Designing a nanobody against a plant ubiquitin-like domain

The target is a ubiquitin-like domain-containing protein from flowering plants (Mesangiospermae), possibly just one domain of it. The site spans a strand, the neighboring helix and nearby loops. All structures and outcomes here are model predictions; none comes from an experiment.

Target sequence: MADSDGVDNNSALPTGSLSPPNTIKIHIKFSGRTIPLTIPPDSTVRIVKSLLQPLTNVLIRGQKLIFKGKVLIDAMNLDQLKILDGAKIMLIASEGLHQGG

Starting nanobody: DVQLVESGGGLVNPGGSLRLSCAASGRTFSNDPMGWFRQAPGKEREFVVAILRAGATLDAVSLEGRFTISRDNAKNTVYLQINSLRPEDTAVYYCASATSGGPFGDDYKDRLDYWGQGTLVTVSS

Predicted complex (target, then binder):
């Protein structure tokens, strides 16, 4: 029953906007191009690979992500790996594991 | 049938902001890649920004983050927020979606089956 008396200034905010405030931008290097992804920092490497599949046409199992010389483990989160805003990550595709074509 | 309908275009002043909407019907697209392209007069249609699963987004490097995409799954709608508008942003803006299981992006625009009819944004000079 007690509701809504203390709200004065919310009409200035777009109610339909769903922009996540807590994101980082990472730069995936693949075959001479850069794919700039904006993603929550608690995303797993597995999620990043799933996002890259439609963007690169490389099957998830054919993807190897490399950061500072190390191959990233699918189950780890980006923040656990100390991958911060602006990070550059290399994508290496395994031969024959591109999505059809 | 899947249908994408853009709205929110119009005439705006330089330095201003505008929000475009793309309402989808005919299916639910809660995790499908969806995004925006634009075509300026005399130019090829170019990629602007996309929203992907898990809240991830992809934007064109040349647009330097002035374009922000969001999705409201309850309304089956994608939004494009355009900030710091410049006369070179004048274009018809198109919403597009990937075919299920298909690729998405500037390199794959000829493989996208679902396009809206466009909404015109004009930035006065």
């Amino acid at each position: 029953m007690a509701d809504s008396d203390g709200v004065d200034n919310n009409s200035a905010l777009p109610t339909g906007s769903l922009s996540p405030p807590n994101t980082i931008k990472i730069h995936i290097k693949f075959s001479g191009r850069t794919i700039p992804l904006t993603i929550p920092p608690d995303s797993t490497v597995r999620i990043v690979k799933s996002l890259l599949q439609p963007l690169t046409n490389v099957l998830i199992r054919g993807q190897k992500l490399i950061f500072k010389g190390k191959v990233l483990i699918d189950a780890m989160n980006l923040d656990q790996l100390k991958i911060l805003d602006g990070a550059k990550i290399m994508l290496i595709a395994s031969e024959g594991l591109h999505q059809g074509g | 049938d899947v249908q994408l309908v853009e709205s929110g275009g119009g005439l705006v002043n330089p330095g201003g902001s505008l929000r475009l909407s793309c309402a989808a019907s005919g299916r639910t697209f809660s995790n499908d890649p969806m995004g925006w392209f634009r075509q300026a007069p005399g130019k090829e249609r170019e990629f602007v920004v996309a929203i992907l699963r898990a809240g991830a987004t992809l934007d064109a490097v040349s647009l330097e983050g002035r374009f922000t995409i969001s999705r409201d799954n309850a309304k089956n709608t994608v939004y494009l927020q355009i900030n710091s508008l410049r006369p070179e942003d004048t274009a018809v803006y198109y919403c597009a979606s990937a075919t299920s299981g298909g690729p998405f992006g500037d390199d794959y625009k000829d493989r996208l089956d679902y396009w809206g009819q466009g909404t015109l944004v004009t930035v006065s000079s």

Numbering runs sequentially along each chain, not by an antibody scheme. Initially, the binder's CDR2 loop lies against target Thr38 in the strand and Leu51 in the helix, while binder Asp59 and Asp107 form salt bridges with target Lys25 and Arg33. Each trial alters the parent, meaning the best design up to that point.

1. What happens with methionine in place of Leu52, valine in place of Ala54 and lysine in place of Gly55, all in the binder's CDR2? Prediction: the substitutions are expected to hurt badly. Leu52 rests on target Leu51 and Leu55, while the other two only graze the target. The variant has no reliable placement, so the cause is unclear.

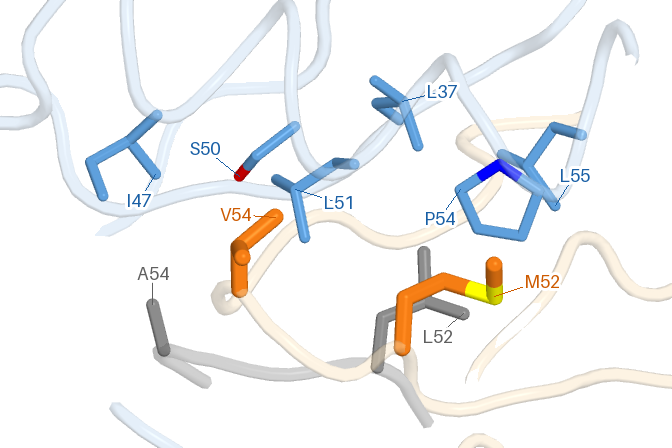
Binder Met52 and Val54, overlaid on the parent's pose near target Leu51 and Leu55, with old side chains gray, new ones orange and target residues blue. Here and below, any dashes link polar atoms that lie close in one sampled model; only those that persist from model to model count as bonds in the text.

2. How does the binder fare with valine in place of Ala56 and glutamate in place of Asp107? Prediction: it is far less likely to bind, by the model. Ala56 touches target Leu51, and Asp107 pairs with target Arg33. Glutamate keeps the charge but reaches farther, and valine adds bulk; either might explain why no convincing pose emerges.

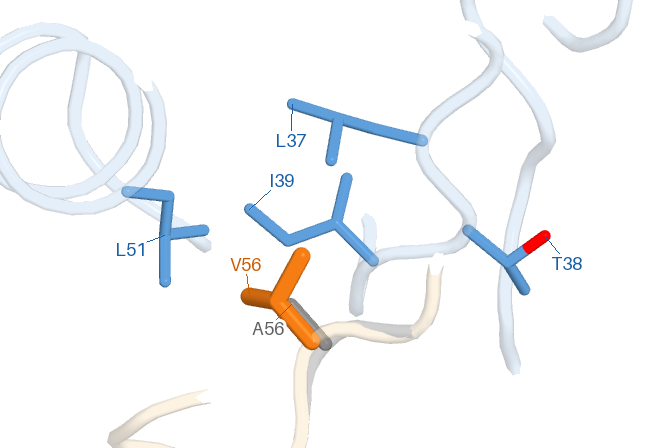
Binder Val56, overlaid on the parent's pose near target Ile39 and Leu51.

3. What about glycine in place of binder Asn31 in CDR1 and glutamate in place of Asp106 in CDR3? Prediction: the pair is expected to help, and this becomes the parent. Neither position touches the target consistently, before or after, so contacts do not explain the gain.

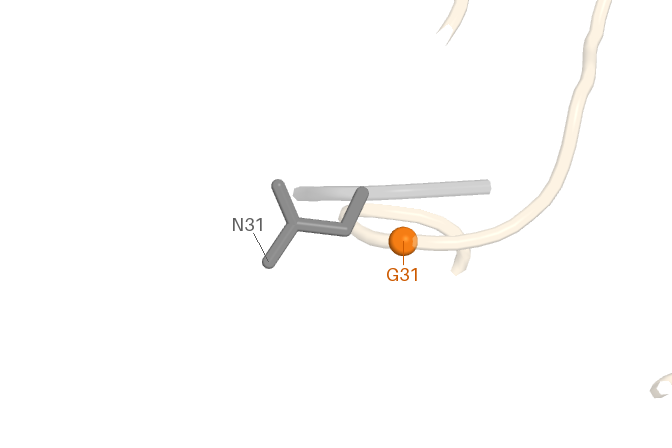
Glycine in place of binder Asn31, with no target residue close enough to draw.

4. What follows from arginine in place of binder Gly55 and glutamate in place of Arg111? Prediction: binding is less likely, by the model. Arg55 leans on target Pro40, but position 111 loses its faint touch on target Asn57. The binder shifts, and its Pro33, Leu52 and Arg53 each give up helix contact, which may outweigh the addition.

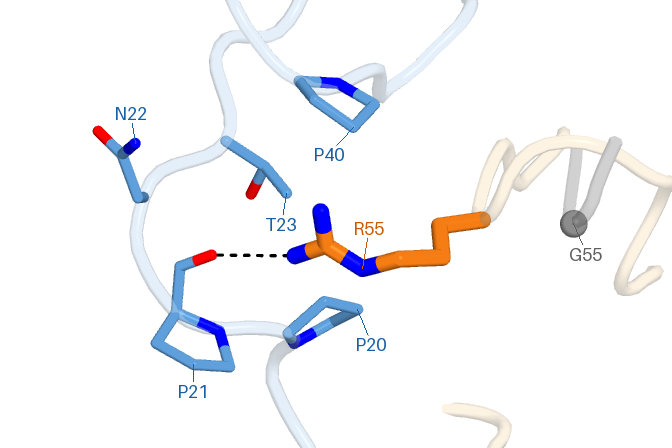
Binder Arg55 near target Asn22 and Pro40.

5. Does valine in place of binder Ala56 suit the site alongside leucine in place of Gly105? Prediction: together they are expected to hurt greatly. In the parent, Ala56 sits against target Ile39 and Leu51, and Gly105 makes no lasting contact. The model cannot place the variant with confidence, leaving the cause open.

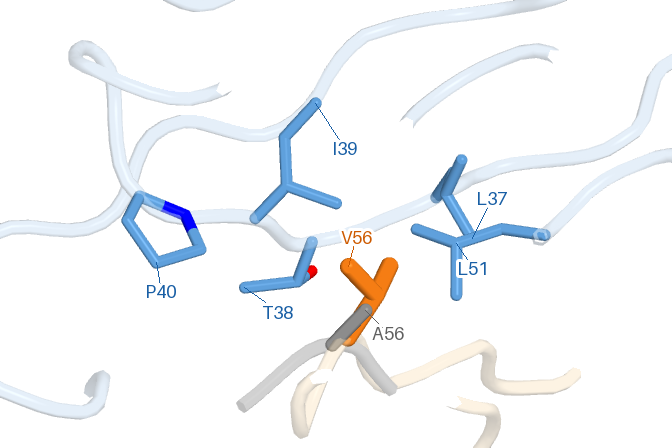
Binder Val56, overlaid on the parent's pose near target Ile39 and Leu51.

6. What comes of phenylalanine in place of binder Pro33 and lysine in place of Pro103? Prediction: this variant is much less likely to bind, by the model. Pro33 rests on target Pro54, and Pro103 brushes target Pro54 and Asn57. No dependable pose remains, perhaps because the larger side chains crowd the helix end or reshape their loops.

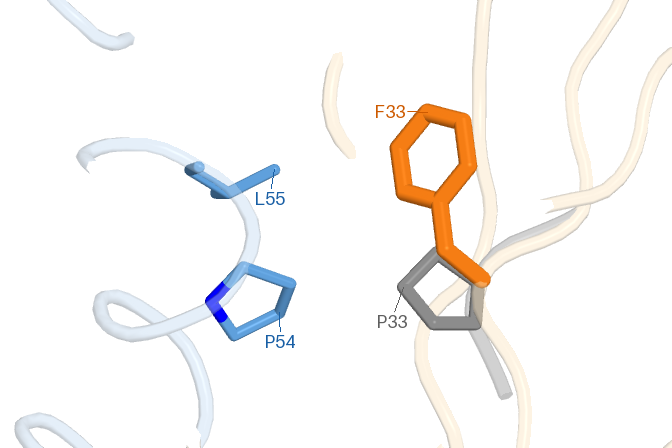
Binder Phe33, overlaid on the parent's pose near target Pro54 and Leu55.

7. How do isoleucine in place of binder Leu52, histidine in place of Gly55 and glutamine in place of Asp107 perform? Prediction: they are expected to hurt severely. Ile52 still meets target Leu51 and Leu55, and His55 reaches target Pro40. However, neutral Gln107 offers target Arg33 a hydrogen bond instead of a salt bridge, and binder Ala56 leaves target Ile39. Losing the charge pair may matter.

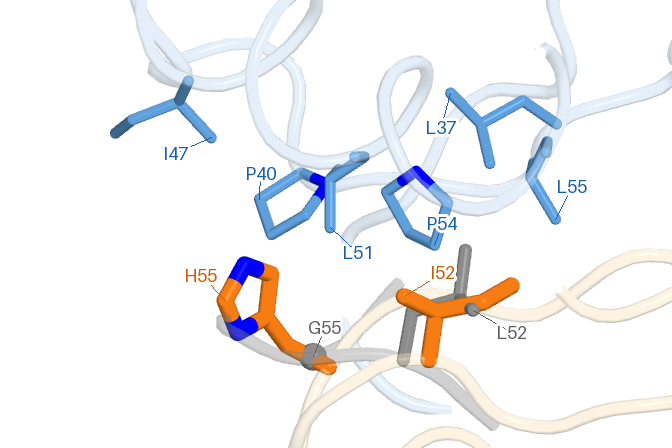
Binder Ile52 and His55 near target Pro40, Leu51 and Leu55.

8. What is the effect of phenylalanine in place of binder Leu58 and aspartate in place of Tyr108? Prediction: binding becomes far less likely, by the model. Leu58 nestles among target Ile35, Pro36 and Leu55; Tyr108 lies on target Asn57 and hydrogen-bonds to the target's Thr56 backbone. The variant's position is uncertain. A rigid ring may fit poorly at 58, and aspartate lacks tyrosine's reach.

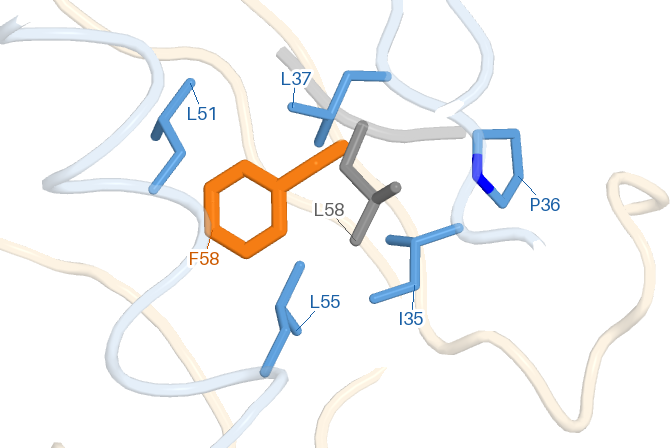
Binder Phe58 near target Ile35, Pro36 and Leu55.

9. What if the binder takes arginine in place of Gly55, valine in place of Ala56 and glycine in place of Pro103? Prediction: it is more likely to bind, by the model, and becomes the parent. Arg55 meets target Pro40 and hydrogen-bonds to the target's Asn22 backbone. Val56 holds target Leu51 but not Ile39, and Gly103 grazes target Pro54. The pose shifts: binder Asp59 gains a backbone bond to target Pro36 and binder Val61 reaches target Thr34, while binder Pro33, Leu52 and Leu58 shed some contact. Arg55 and Val56 both appeared in losing variants, so context seems to matter; a more flexible CDR3 may contribute.

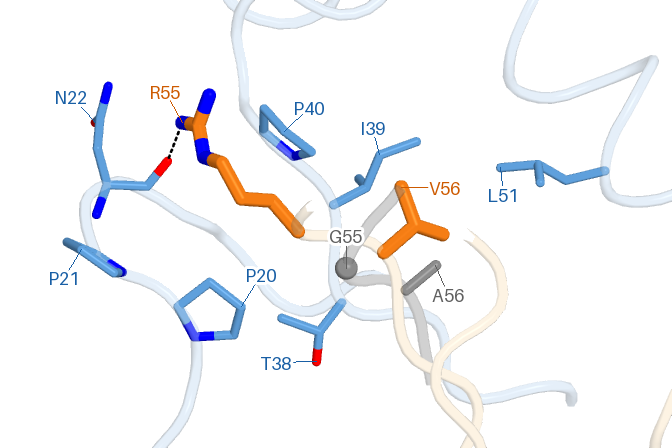
Binder Arg55 and Val56 near target Asn22, Pro40 and Leu51.

10. Where do tyrosine in place of binder Leu52, histidine in place of Arg53 and lysine in place of Arg55 lead? Prediction: they are expected to hurt considerably. The parent's Leu52 and Arg53 both cover target Leu51, and lysine may not reproduce Arg55's bond to target Asn22. Without a trustworthy pose, these possible losses cannot be separated.

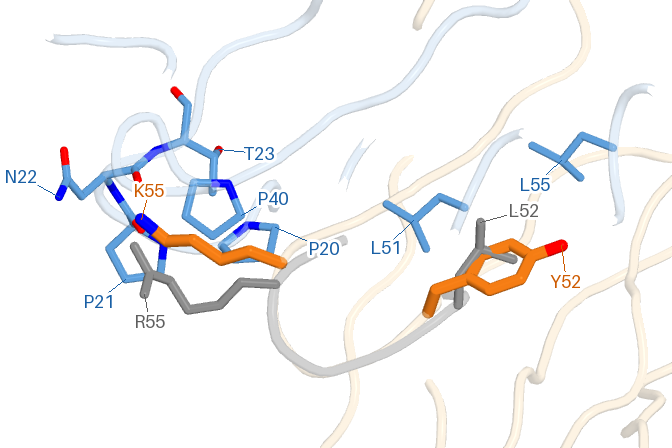
Binder Lys55 and Tyr52, overlaid on the parent's pose near target Asn22, Pro40 and Leu51.

11. How does the binder respond to threonine in place of Leu52, glycine in place of Arg53 and serine in place of Tyr108? Prediction: by the model, it is much less likely to bind. It finds no settled pose. Smaller side chains plausibly uncover target Leu51 and forfeit Tyr108's hydrogen bond, which in this parent goes to the target's Pro54 backbone.

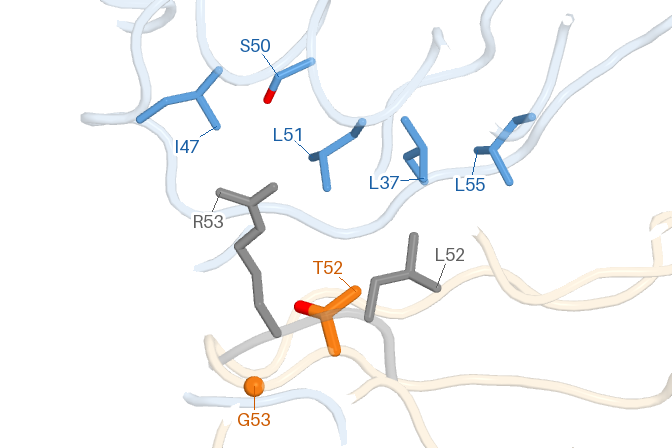
Binder Thr52 and Gly53, overlaid on the parent's pose near target Ser50 and Leu51.

12. What about tryptophan in place of binder Arg53, tyrosine in place of Asp59 and leucine in place of Gly103? Prediction: the combination is expected to hurt badly. Tyrosine cannot supply Asp59's salt bridge to target Lys25, and the others add bulk near target Leu51 and Pro54. No reliable complex is predicted, so these remain only possible causes.

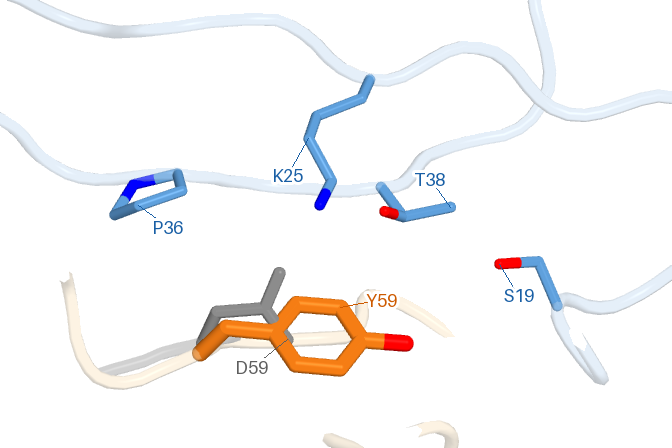
Binder Tyr59, overlaid on the parent's pose near target Lys25 and Pro36.

13. What results from glycine in place of binder Arg53, phenylalanine in place of Val56 and isoleucine in place of Thr57? Prediction: the model rates binding far less likely. Arg53 and Val56 touch target Leu51, while Thr57 pairs backbone to backbone with target Thr38. The variant's placement is doubtful, perhaps because CDR2 no longer fits between strand and helix.

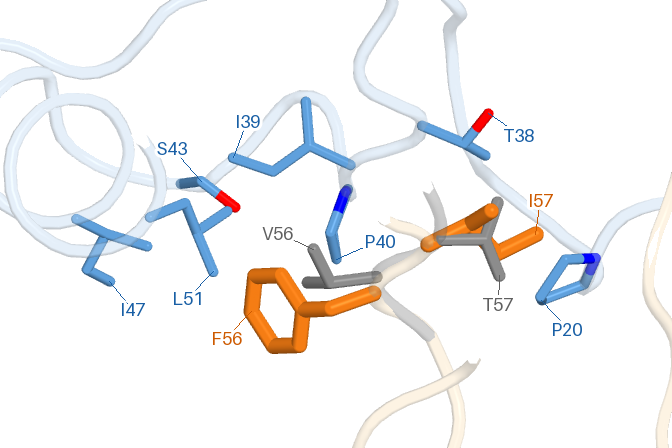
Binder Phe56 and Ile57 near target Thr38, Ile39 and Leu51.

14. How do glycine in place of binder Leu52, serine in place of Thr57 and leucine in place of Phe104 work out? Prediction: they are expected to hurt greatly, and no firm pose is found. Serine could keep the backbone bond to target Thr38, and Phe104 only skims target Leu55. Removing Leu52's hydrophobic contact with target Leu51 is therefore a reasonable suspect.

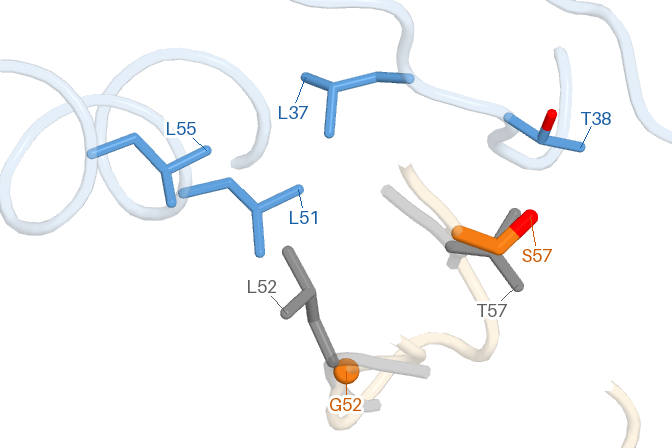
Binder Gly52 and Ser57, overlaid on the parent's pose near target Thr38 and Leu51.

15. What happens with proline in place of binder Ala54, threonine in place of Ala98 and leucine in place of Gly105? Prediction: the set is expected to help, giving a new parent. Binder positions 54 and 98 make no steady contact, but Leu105 now settles on target Ile35 and Leu55, a natural hydrophobic match. As the pose shifts, binder Arg53 and Arg111 gain hydrogen bonds to target Ser50 and Asn57, while binder Asp59 loses packing against target Pro36. Leu105 also appeared in trial 5, so its value may depend on its surroundings.

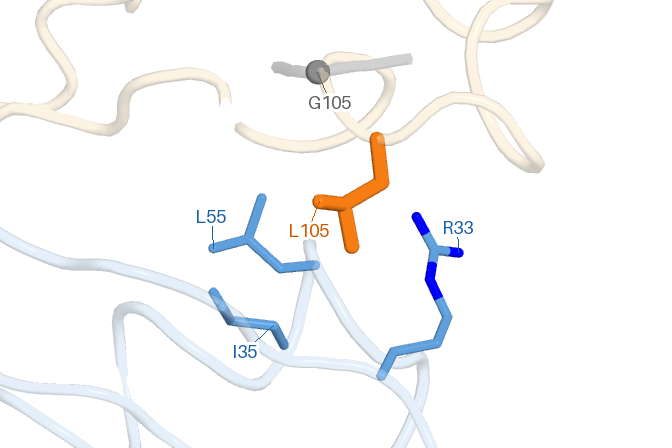
Binder Leu105 near target Arg33, Ile35 and Leu55.

16. What of tryptophan in place of binder Leu52, methionine in place of Thr57 and tyrosine in place of Leu105? Prediction: this design is far less likely to bind, by the model. Trp52 adds target Leu55 to its contacts, and Met57 keeps its backbone bond while reaching target Pro20. Tyr105 retains target Ile35 and bonds to the target's Thr34 backbone, but leaves target Leu55. Binder Arg55 gains target Thr23, yet binder Arg53 loses target Ser50 and Leu51. The added bulk may disturb the helix fit.

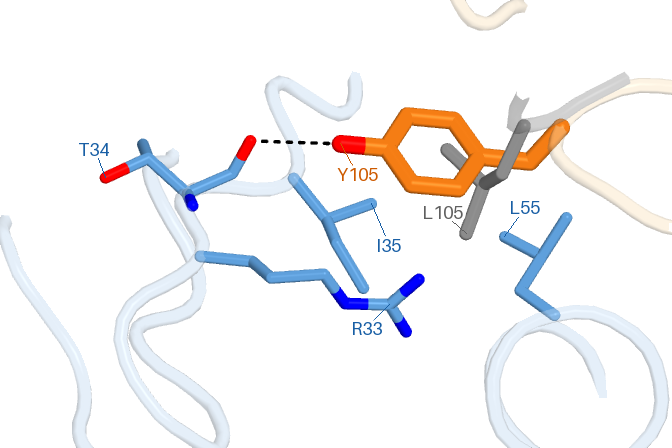
Binder Tyr105 near target Thr34, Ile35 and Leu55.

17. What follows from glutamine in place of binder Thr57, glutamate in place of Gly101 and serine in place of Gly102? Prediction: they are expected to hurt. Gln57 keeps its backbone bond and lies against target Thr38; Glu101 presses on target Pro54, which Ser102 merely brushes. The binder moves, gaining framework contacts with target Leu18 and His27. These apparently cannot offset losing its Asp59 salt bridge, Leu105's contact with target Ile35 and Arg111's bond to target Asn57.

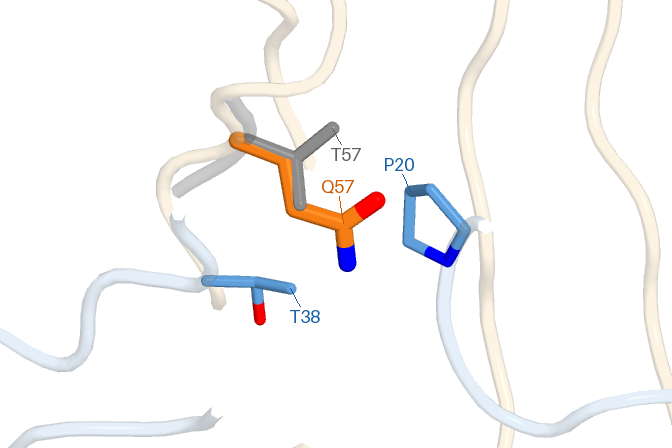
Binder Gln57 near target Pro20 and Thr38.

The best design comes from trial 15 and carries the substitutions of trials 3, 9 and 15. It is far more likely to bind than the starting nanobody, by the model, and its interface is predicted with confidence.

Final nanobody: DVQLVESGGGLVNPGGSLRLSCAASGRTFSGDPMGWFRQAPGKEREFVVAILRPRVTLDAVSLEGRFTISRDNAKNTVYLQINSLRPEDTAVYYCASTTSGGGFLEDYKDRLDYWGQGTLVTVSS

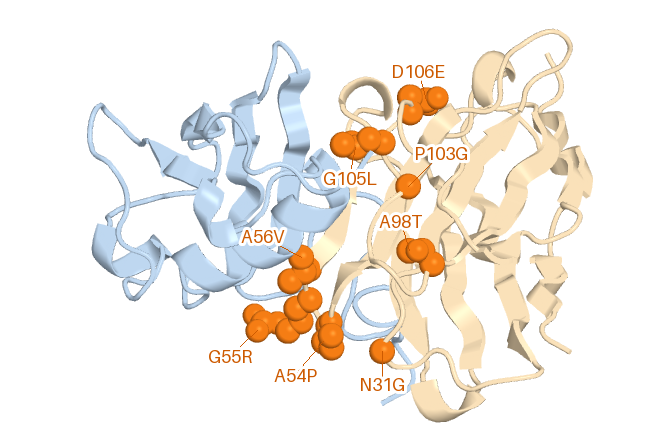
The final complex, with the target pale blue, the binder pale orange and side chains that differ from the start as orange spheres.

For this target, the predictions favor a hydrophobic center of moderately sized side chains. Binder Leu52 and Val56 cover target Leu51, with Val56 also reaching target Ile39. Binder Leu58 and Leu105 share target Leu55 and extend to the strand, where binder Val61 meets target Pro36 and binder Thr57 pairs with the target's Thr38 backbone.

Around this center, they favor aspartates at binder 59 and 107, facing target Lys25 and Arg33. Arginines at binder 53, 55 and 111 reach target Ser50, the target's Pro21 and Asn22 backbone, and target Asn57, respectively; binder Tyr108 also rests on that asparagine.

The predictions discourage replacing binder Leu52 or Arg53, losing either salt bridge, or introducing aromatic rings into the center. Because every trial combines substitutions, these preferences are inferences, and a residue that fares poorly in one combination may suit another.